A nanobody against a SiaC family protein

The surface this nanobody covers is a patch of helices and loops, rich in acidic side chains, with threonines and a few hydrophobic residues among them. It belongs to a SiaC family regulatory phosphoprotein domain-containing protein from Bacteroidota. Every structure and effect described here comes from a computer prediction, with nothing measured in the lab.

The target, possibly one domain of the full protein: MENISIKSSPETPYFPEVNFDSSTGICEIAGESYMEETYKFYLPLTTWIKEYISTIKKSIELNIKLIYLNTSSTKCILDILETLKDYEDDGGQVRVVWYYDKEDPDMIDEVEDFEAESGIKIELHELV

The starting nanobody: QVQLVESGGGLVQAGGSLRLSCAASGFTVGVWRMEWYRQAPGKEREGVALISKSGHGTRYADSVKGRFTISRDNAKNTVYLQMNSLKPEDTAVYYCNVLILYGLGRAEIYWGQGTQVTVSA

Here is the predicted structure of the unmutated complex.
Amino acid sequence: MENISIKSSPETPYFPEVNFDSSTGICEIAGESYMEETYKFYLPLTTWIKEYISTIKKSIELNIKLIYLNTSSTKCILDILETLKDYEDDGGQVRVVWYYDKEDPDMIDEVEDFEAESGIKIELHELV
Amino acid sequence: QVQLVESGGGLVQAGGSLRLSCAASGFTVGVWRMEWYRQAPGKEREGVALISKSGHGTRYADSVKGRFTISRDNAKNTVYLQMNSLKPEDTAVYYCNVLILYGLGRAEIYWGQGTQVTVSA
């Protein structure tokens, strides 16, 4: 299956950078996510993860380096986390790491809410 | 049932000020992060400001930093957007929203109907 690589630019800073690597199972979403029509942006990402799970069936590591995401982006991320939880429940190897910005005073509490909502363990690391 | 009702929009001259209100019902303001968005004619809806569930975390789009302030009054179950130094490019319909997490994968987004802000040159 093909990798996903999406670059952010100064003209469209509201789109995150994305790198999903099928050979390693390492997936990264970084930057800011607050475009409208977020479903159209995230649908290929969710589809890729589901294809990986059904075909390659190896480990997935999701690294979230989002310093800001709006409510619709948050819902899309939660859908991905729930997909990963289903894979983990089915015996898949999953690791989710959320890199938080210490300048965002409530990020840790929000990630704990996302962990509780999705049911998947989320490791918290400081973004440096 | 969850509802969000925006108000306080109108026509204002450039350099003027408006305060928008987002009255919430069906949930308690302060339990969930709440956000303001805007949509200009022919453009995608864009994020403007957010306030964290604690009320201490705020974030703004670069285009409004220093001019707009998000706040809330938990006793009135209402979130506000104070808009100062308004520019014609701030002309848009302004919406508030909330993402409510019900557990078991039942997260839902709720939007208000919007309030029109028009800034004349």

Numbering runs sequentially along each chain and follows no antibody scheme. At the start, binder Arg33, Lys53 and Arg59 form salt bridges with target Glu110, Asp113 and Glu32, respectively, while the backbone of the CDR3 loop hydrogen bonds to target Glu117. Each variant is built on the best design so far, called the template, and compared with it.

The first variant changes binder asparagine 97 to serine, glycine 103 to lysine and leucine 104 to tyrosine. The predicted effect is strongly negative. In the template, Asn97 hydrogen bonds to target Thr71, the Gly103 backbone bonds to target Glu117, and Leu104 only grazes that glutamate. The variant cannot be placed reliably on the target, and no single swap can be blamed.

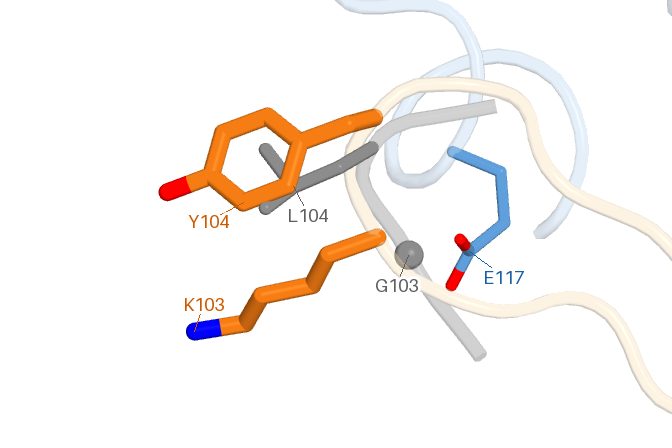
Glycine 103 to lysine and leucine 104 to tyrosine near target Glu117, with old side chains gray, new ones orange and target residues blue. Throughout, dashed lines are the polar contacts of just the one model drawn; the discussion ignores those that don't recur across predictions.

Swapping serine 54 to histidine, tyrosine 102 to lysine and arginine 106 to tyrosine is expected to hurt badly. Binder Ser54 normally hydrogen bonds to target Asp106, while Tyr102 brushes target Glu117 and Arg106 bonds to it through the backbone. Histidine may fit poorly where a small hydroxyl sat, but the modelled complex is too uncertain to tell.

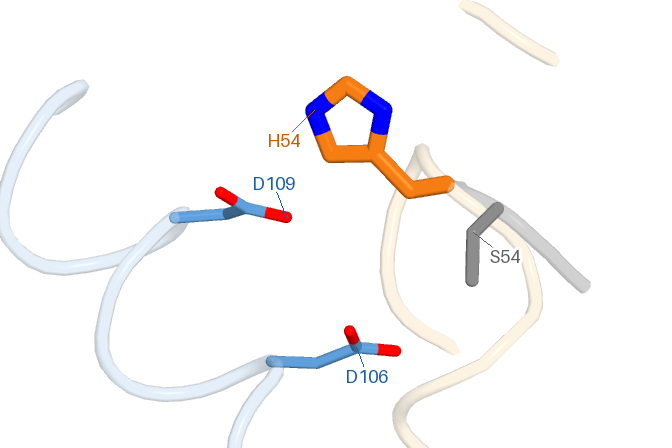
Serine 54 to histidine beside target Asp106 and Asp109.

With leucine 50 to tyrosine, leucine 101 to lysine and tyrosine 102 to arginine, predicted affinity falls sharply. Binder positions 50 and 102 keep their partners. Lys101 reaches target Leu78 but gives up leucine's packing against Asp113 and Phe114, and binder Ile109 loses target Lys75. A charged side chain may be costly in this partly hydrophobic spot.

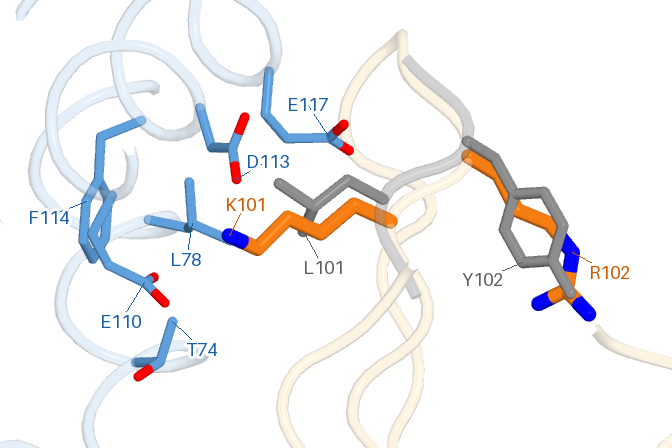
Leucine 101 to lysine and tyrosine 102 to arginine, with target Leu78, Asp113, Phe114 and Glu117.

The combination of serine 54 to leucine, asparagine 97 to aspartate and leucine 101 to asparagine is predicted to be highly deleterious. No dependable arrangement of the two proteins emerges. The binder loses a hydroxyl beside target Asp106, an amide beside Thr71 and a hydrophobic group against Phe114, any of which could matter.

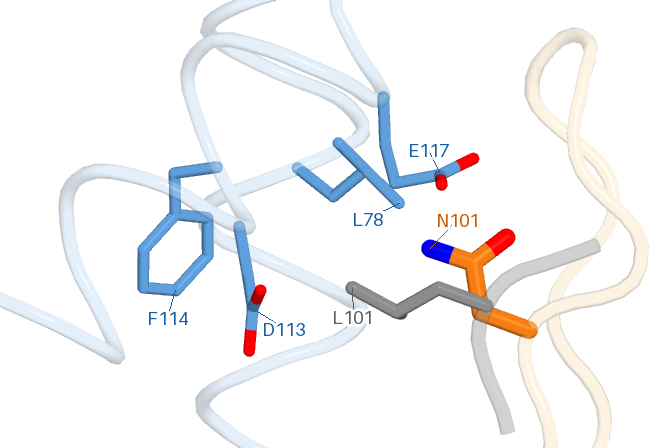
Leucine 101 to asparagine among target Leu78, Asp113, Phe114 and Glu117.

Changing leucine 104 to alanine, arginine 106 to lysine and isoleucine 109 to leucine has a large negative predicted effect. In the template, the first two lie by target Glu117, and Ile109 rests against target Ser72 and Lys75. The variant's placement is uncertain, and the old contacts do not explain why such mild swaps cost so much.

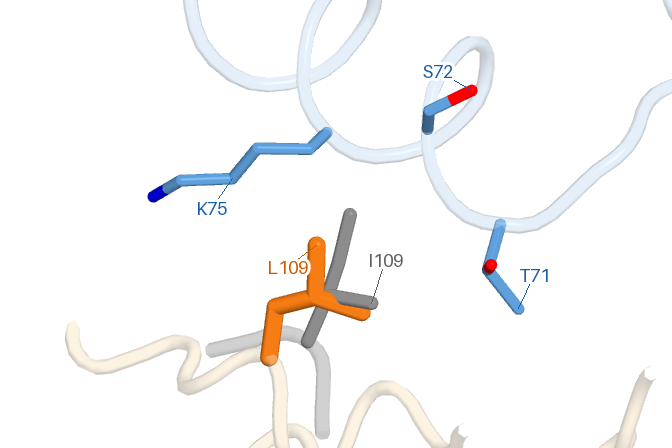
Isoleucine 109 to leucine near target Thr71, Ser72 and Lys75.

Leucine 50 to tyrosine, on its own, is predicted to be beneficial. Both side chains lie against target Tyr68, and binder Glu35 now gains a hydrogen bond to that residue. An aromatic ring at this CDR2 position plausibly offers Tyr68 a broader face. The earlier loss with Tyr50 therefore probably came from the accompanying swaps. Tyr50 joins the template.

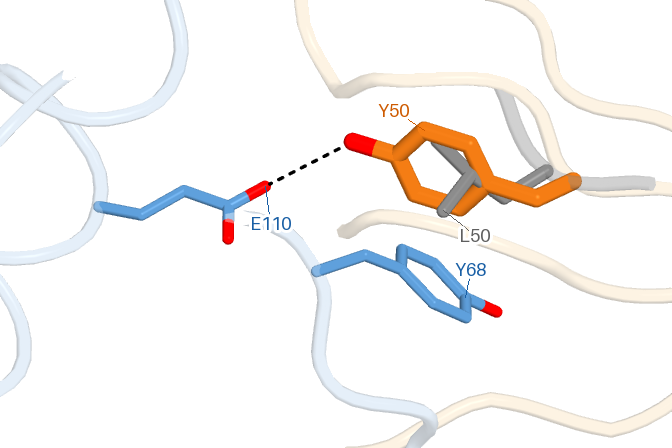
Leucine 50 to tyrosine with target Tyr68 and Glu110.

Swapping leucine 101 to valine makes predicted affinity fall steeply. The binder's leucine spans target Asp113, Phe114 and Glu117, and with valine there is no trustworthy model of the complex. Valine is hydrophobic too but one carbon smaller, which suggests that this CDR3 position needs reach as well as nonpolar character.

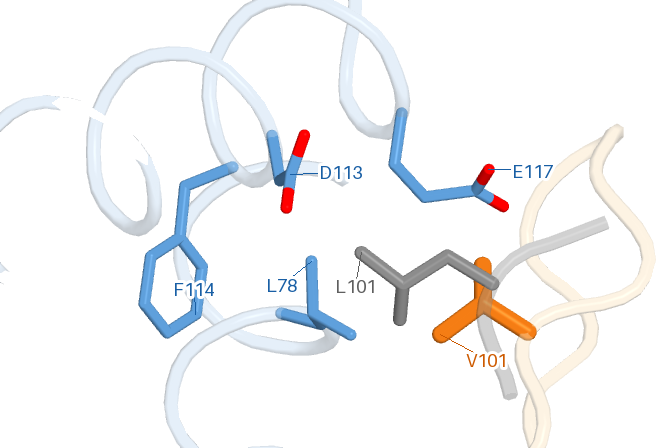
Leucine 101 to valine facing target Leu78, Asp113, Phe114 and Glu117.

Leucine 99 to proline is expected to hurt greatly. Binder Leu99 sits against target Thr71 and Thr74, whereas the variant finds no clear position on the target. Proline removes a backbone hydrogen bond donor and restricts the chain, so it may distort the base of CDR3.

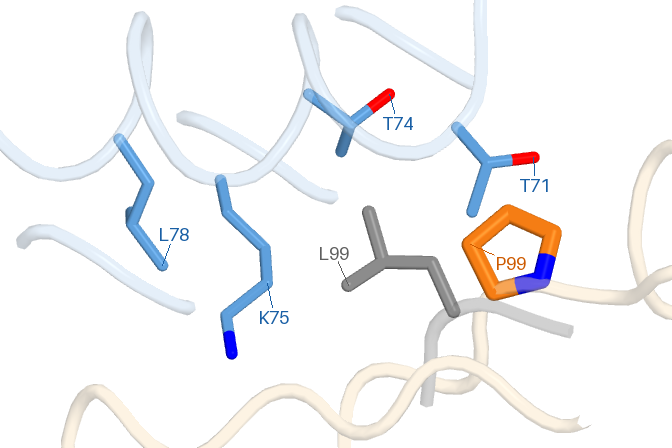
Leucine 99 to proline beside target Thr71, Thr74, Lys75 and Leu78.

For tyrosine 50 to phenylalanine, serine 52 to glutamine and arginine 106 to glycine, the predicted effect is negative. Phe50 still meets target Tyr68, and Gly106 keeps the backbone bond to target Glu117. Gln52 touches target Asp106 but lacks serine's hydrogen bond. Binder Gly47 also loses its backbone bond to target Glu36, and Leu101 its packing with target Phe114, so the cost may be spread out.

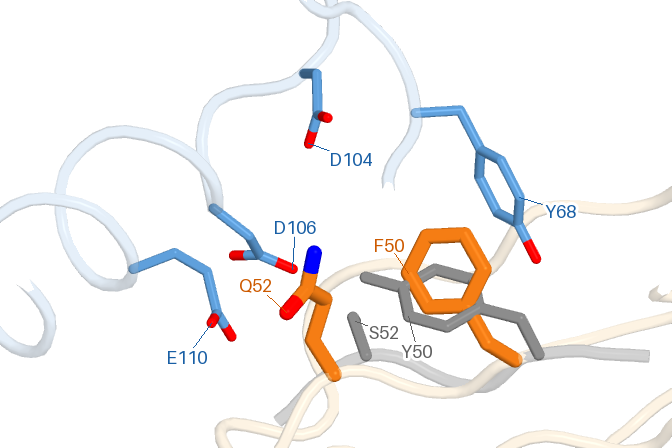
Tyrosine 50 to phenylalanine and serine 52 to glutamine, with target Tyr68, Asp104, Asp106 and Glu110.

With glycine 30 to serine, leucine 101 to isoleucine and glycine 105 to arginine, predicted affinity rises. Ser30, like the glycine, makes no lasting contact. Ile101 keeps leucine's partners and adds target Leu78. Arg105 retains the backbone bond to target Glu117, forms a salt bridge with Asp86, and lies along Glu82, bonding to its backbone. These gains seem to outweigh the backbone bonds to Glu117 lost by binder residues 102, 103 and 106, though no swap is isolated. All three enter the template.

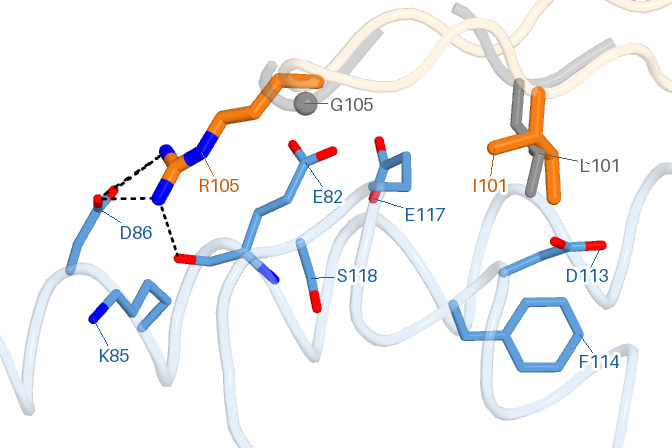
Leucine 101 to isoleucine and glycine 105 to arginine, with target Glu82, Asp86, Phe114 and Glu117.

Changing tyrosine 50 to aspartate, valine 98 to histidine and leucine 99 to isoleucine is predicted to be severely deleterious. The new contacts cannot be read with confidence. Aspartate replaces the ring against target Tyr68 with a negative charge near an acidic surface. Reshaping Leu99, or enlarging Val98, which hardly reaches target Thr71, could also contribute.

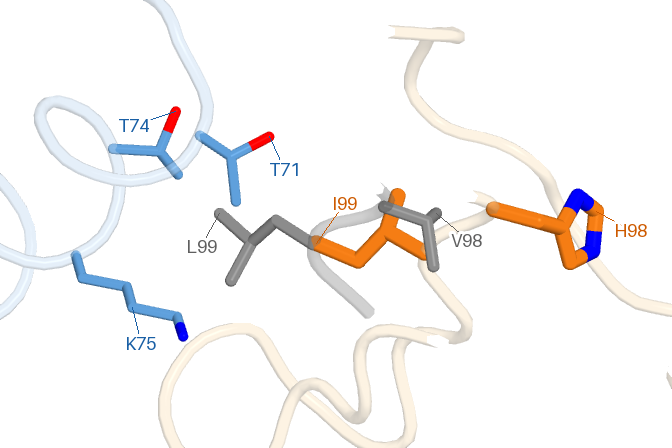
Leucine 99 to isoleucine and valine 98 to histidine near target Thr71, Thr74 and Lys75.

Serine 54 to arginine, leucine 99 to serine and arginine 105 to tyrosine together have a strongly negative predicted effect. How this variant would sit is unresolved. Tyrosine cannot keep the salt bridge to target Asp86, serine offers the target's threonines little surface, and arginine may crowd target Asp106.

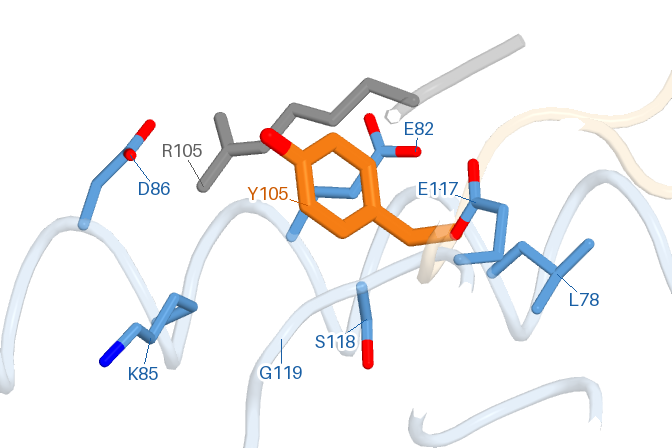
Arginine 105 to tyrosine, with the variant laid onto the template's pose, near target Glu82, Asp86 and Glu117.

The single swap of lysine 53 to arginine is expected to help. This CDR2 residue keeps its salt bridge to target Asp113 and now also lies against Asp106, Asp109 and Glu110, although binder Ile109 loses touch with target Ser72. The charge is unchanged, so the gain likely reflects arginine's broad guanidinium group covering more of the acidic cluster. Arg53 is carried forward.

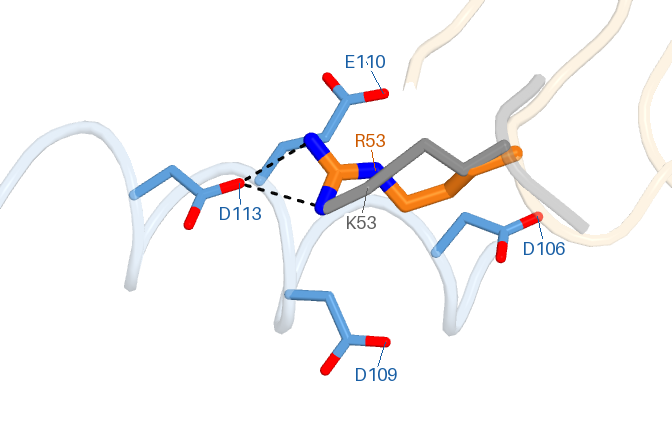
Lysine 53 to arginine among target Asp106, Asp109, Glu110 and Asp113.

On swapping valine 98 to asparagine, predicted affinity falls a long way. Either residue only skims target Thr71, so direct contact does not explain this. Elsewhere, binder Trp32 gains packing against the target and two like-charge contacts disappear, but Ser52 loses its hydrogen bond to target Asp106. Valine may support the nanobody's own structure, with a polar replacement shifting the loops.

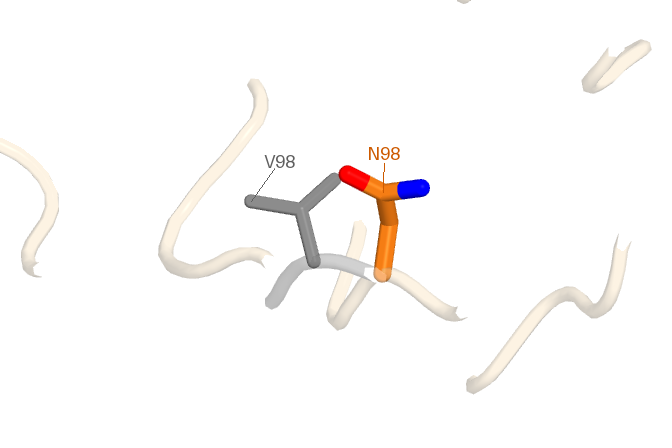
Valine 98 to asparagine, with no target residue near enough to draw.

Serine 54 to leucine, alone, is predicted to be deleterious. The backbone bond to target Asp106 survives, but the side chain's hydrogen bond gives way to simple packing. New bonds from binder His56 to target Asp106 and from binder Leu104 to target Ala116 do not make up the difference. A small hydroxyl appears to suit this carboxylate better.

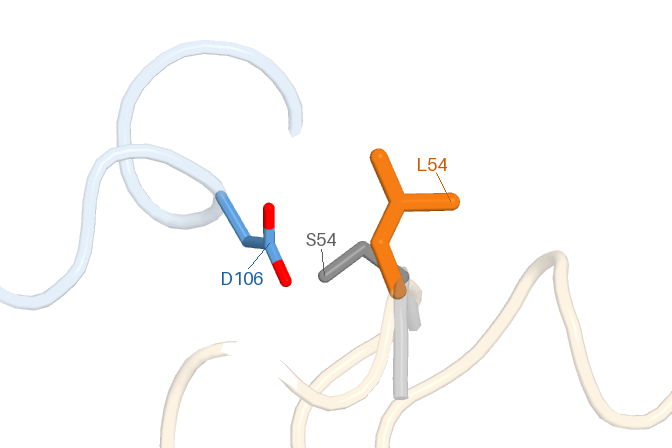
Serine 54 to leucine beside target Asp106.

Asparagine 97 to proline is expected to hurt. Asn97 both bonds to and nestles against target Thr71, while proline makes no stable contact, and binder Leu99 loses Thr71 too. Binder Glu35, Tyr37 and Gly103 gain hydrogen bonds to the target, but these apparently cannot replace the hold that CDR3 has on this threonine.

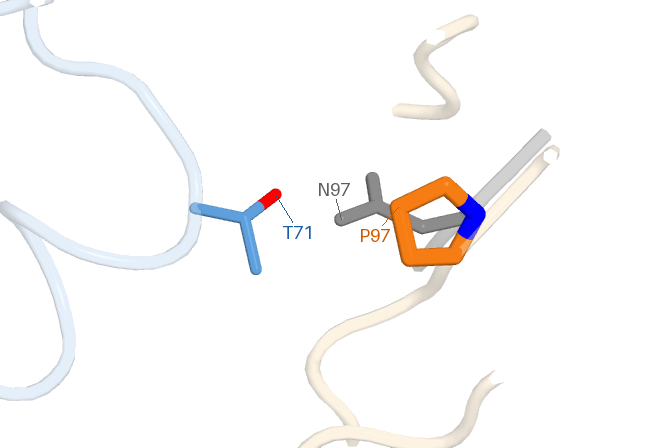
Asparagine 97 to proline beside target Thr71.

For leucine 99 to phenylalanine, arginine 105 to aspartate and glutamate 108 to arginine, the predicted effect is strongly negative. Phe99 keeps both target threonines and adds Lys75, and binder position 108 has no consistent partner either way. Asp105 loses the salt bridge to target Asp86 and puts negative charge near Glu82 and Glu117. Repulsion is a likely cause, though the other swaps may share the cost.

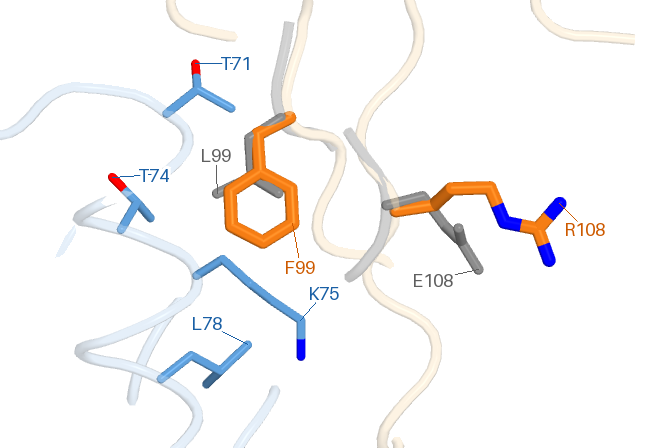
Leucine 99 to phenylalanine and glutamate 108 to arginine, with target Thr71, Thr74, Lys75 and Leu78.

The best design overall carries Ser30, Tyr50, Arg53, Ile101 and Arg105. Its interface is modelled with confidence, and it is predicted to be far better than the start.

Its sequence: QVQLVESGGGLVQAGGSLRLSCAASGFTVSVWRMEWYRQAPGKEREGVAYISRSGHGTRYADSVKGRFTISRDNAKNTVYLQMNSLKPEDTAVYYCNVLIIYGLRRAEIYWGQGTQVTVSA

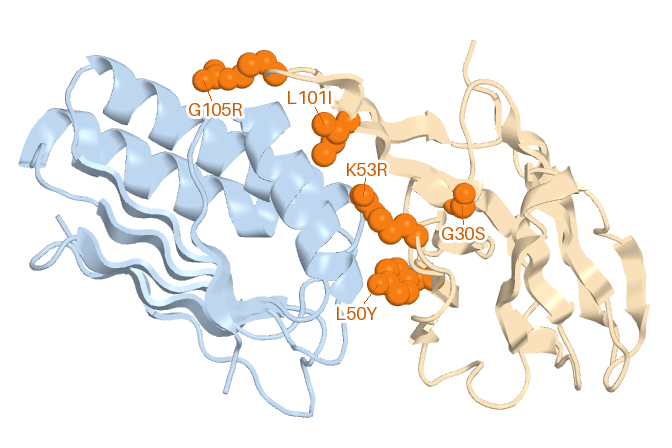
The whole final complex, with the target pale blue, the binder pale orange and side chains that differ from the start as orange spheres.

The predictions favor a binder that meets this target's acidic patches with long, positive side chains. Binder Arg53 covers the cluster around target Asp113, Arg105 reaches target Glu82 and Asp86, and Arg33 and Arg59 keep their original salt bridges. Small polar groups are favored for close hydrogen bonds, with binder Ser52 and Ser54 at target Asp106 and binder Asn97 at target Thr71. For packing, the predictions favor tyrosine at binder position 50 against target Tyr68, leucine at 99 against the threonines, and isoleucine or leucine at 101 against target Phe114.

Single swaps in the binder argue against proline at 97 or 99, a shorter side chain at 101, leucine at 54, and asparagine in place of Val98, even though that valine scarcely meets the target. Combined swaps suggest, less firmly, avoiding polar or charged residues at 101 and negative charge at 50 or 105.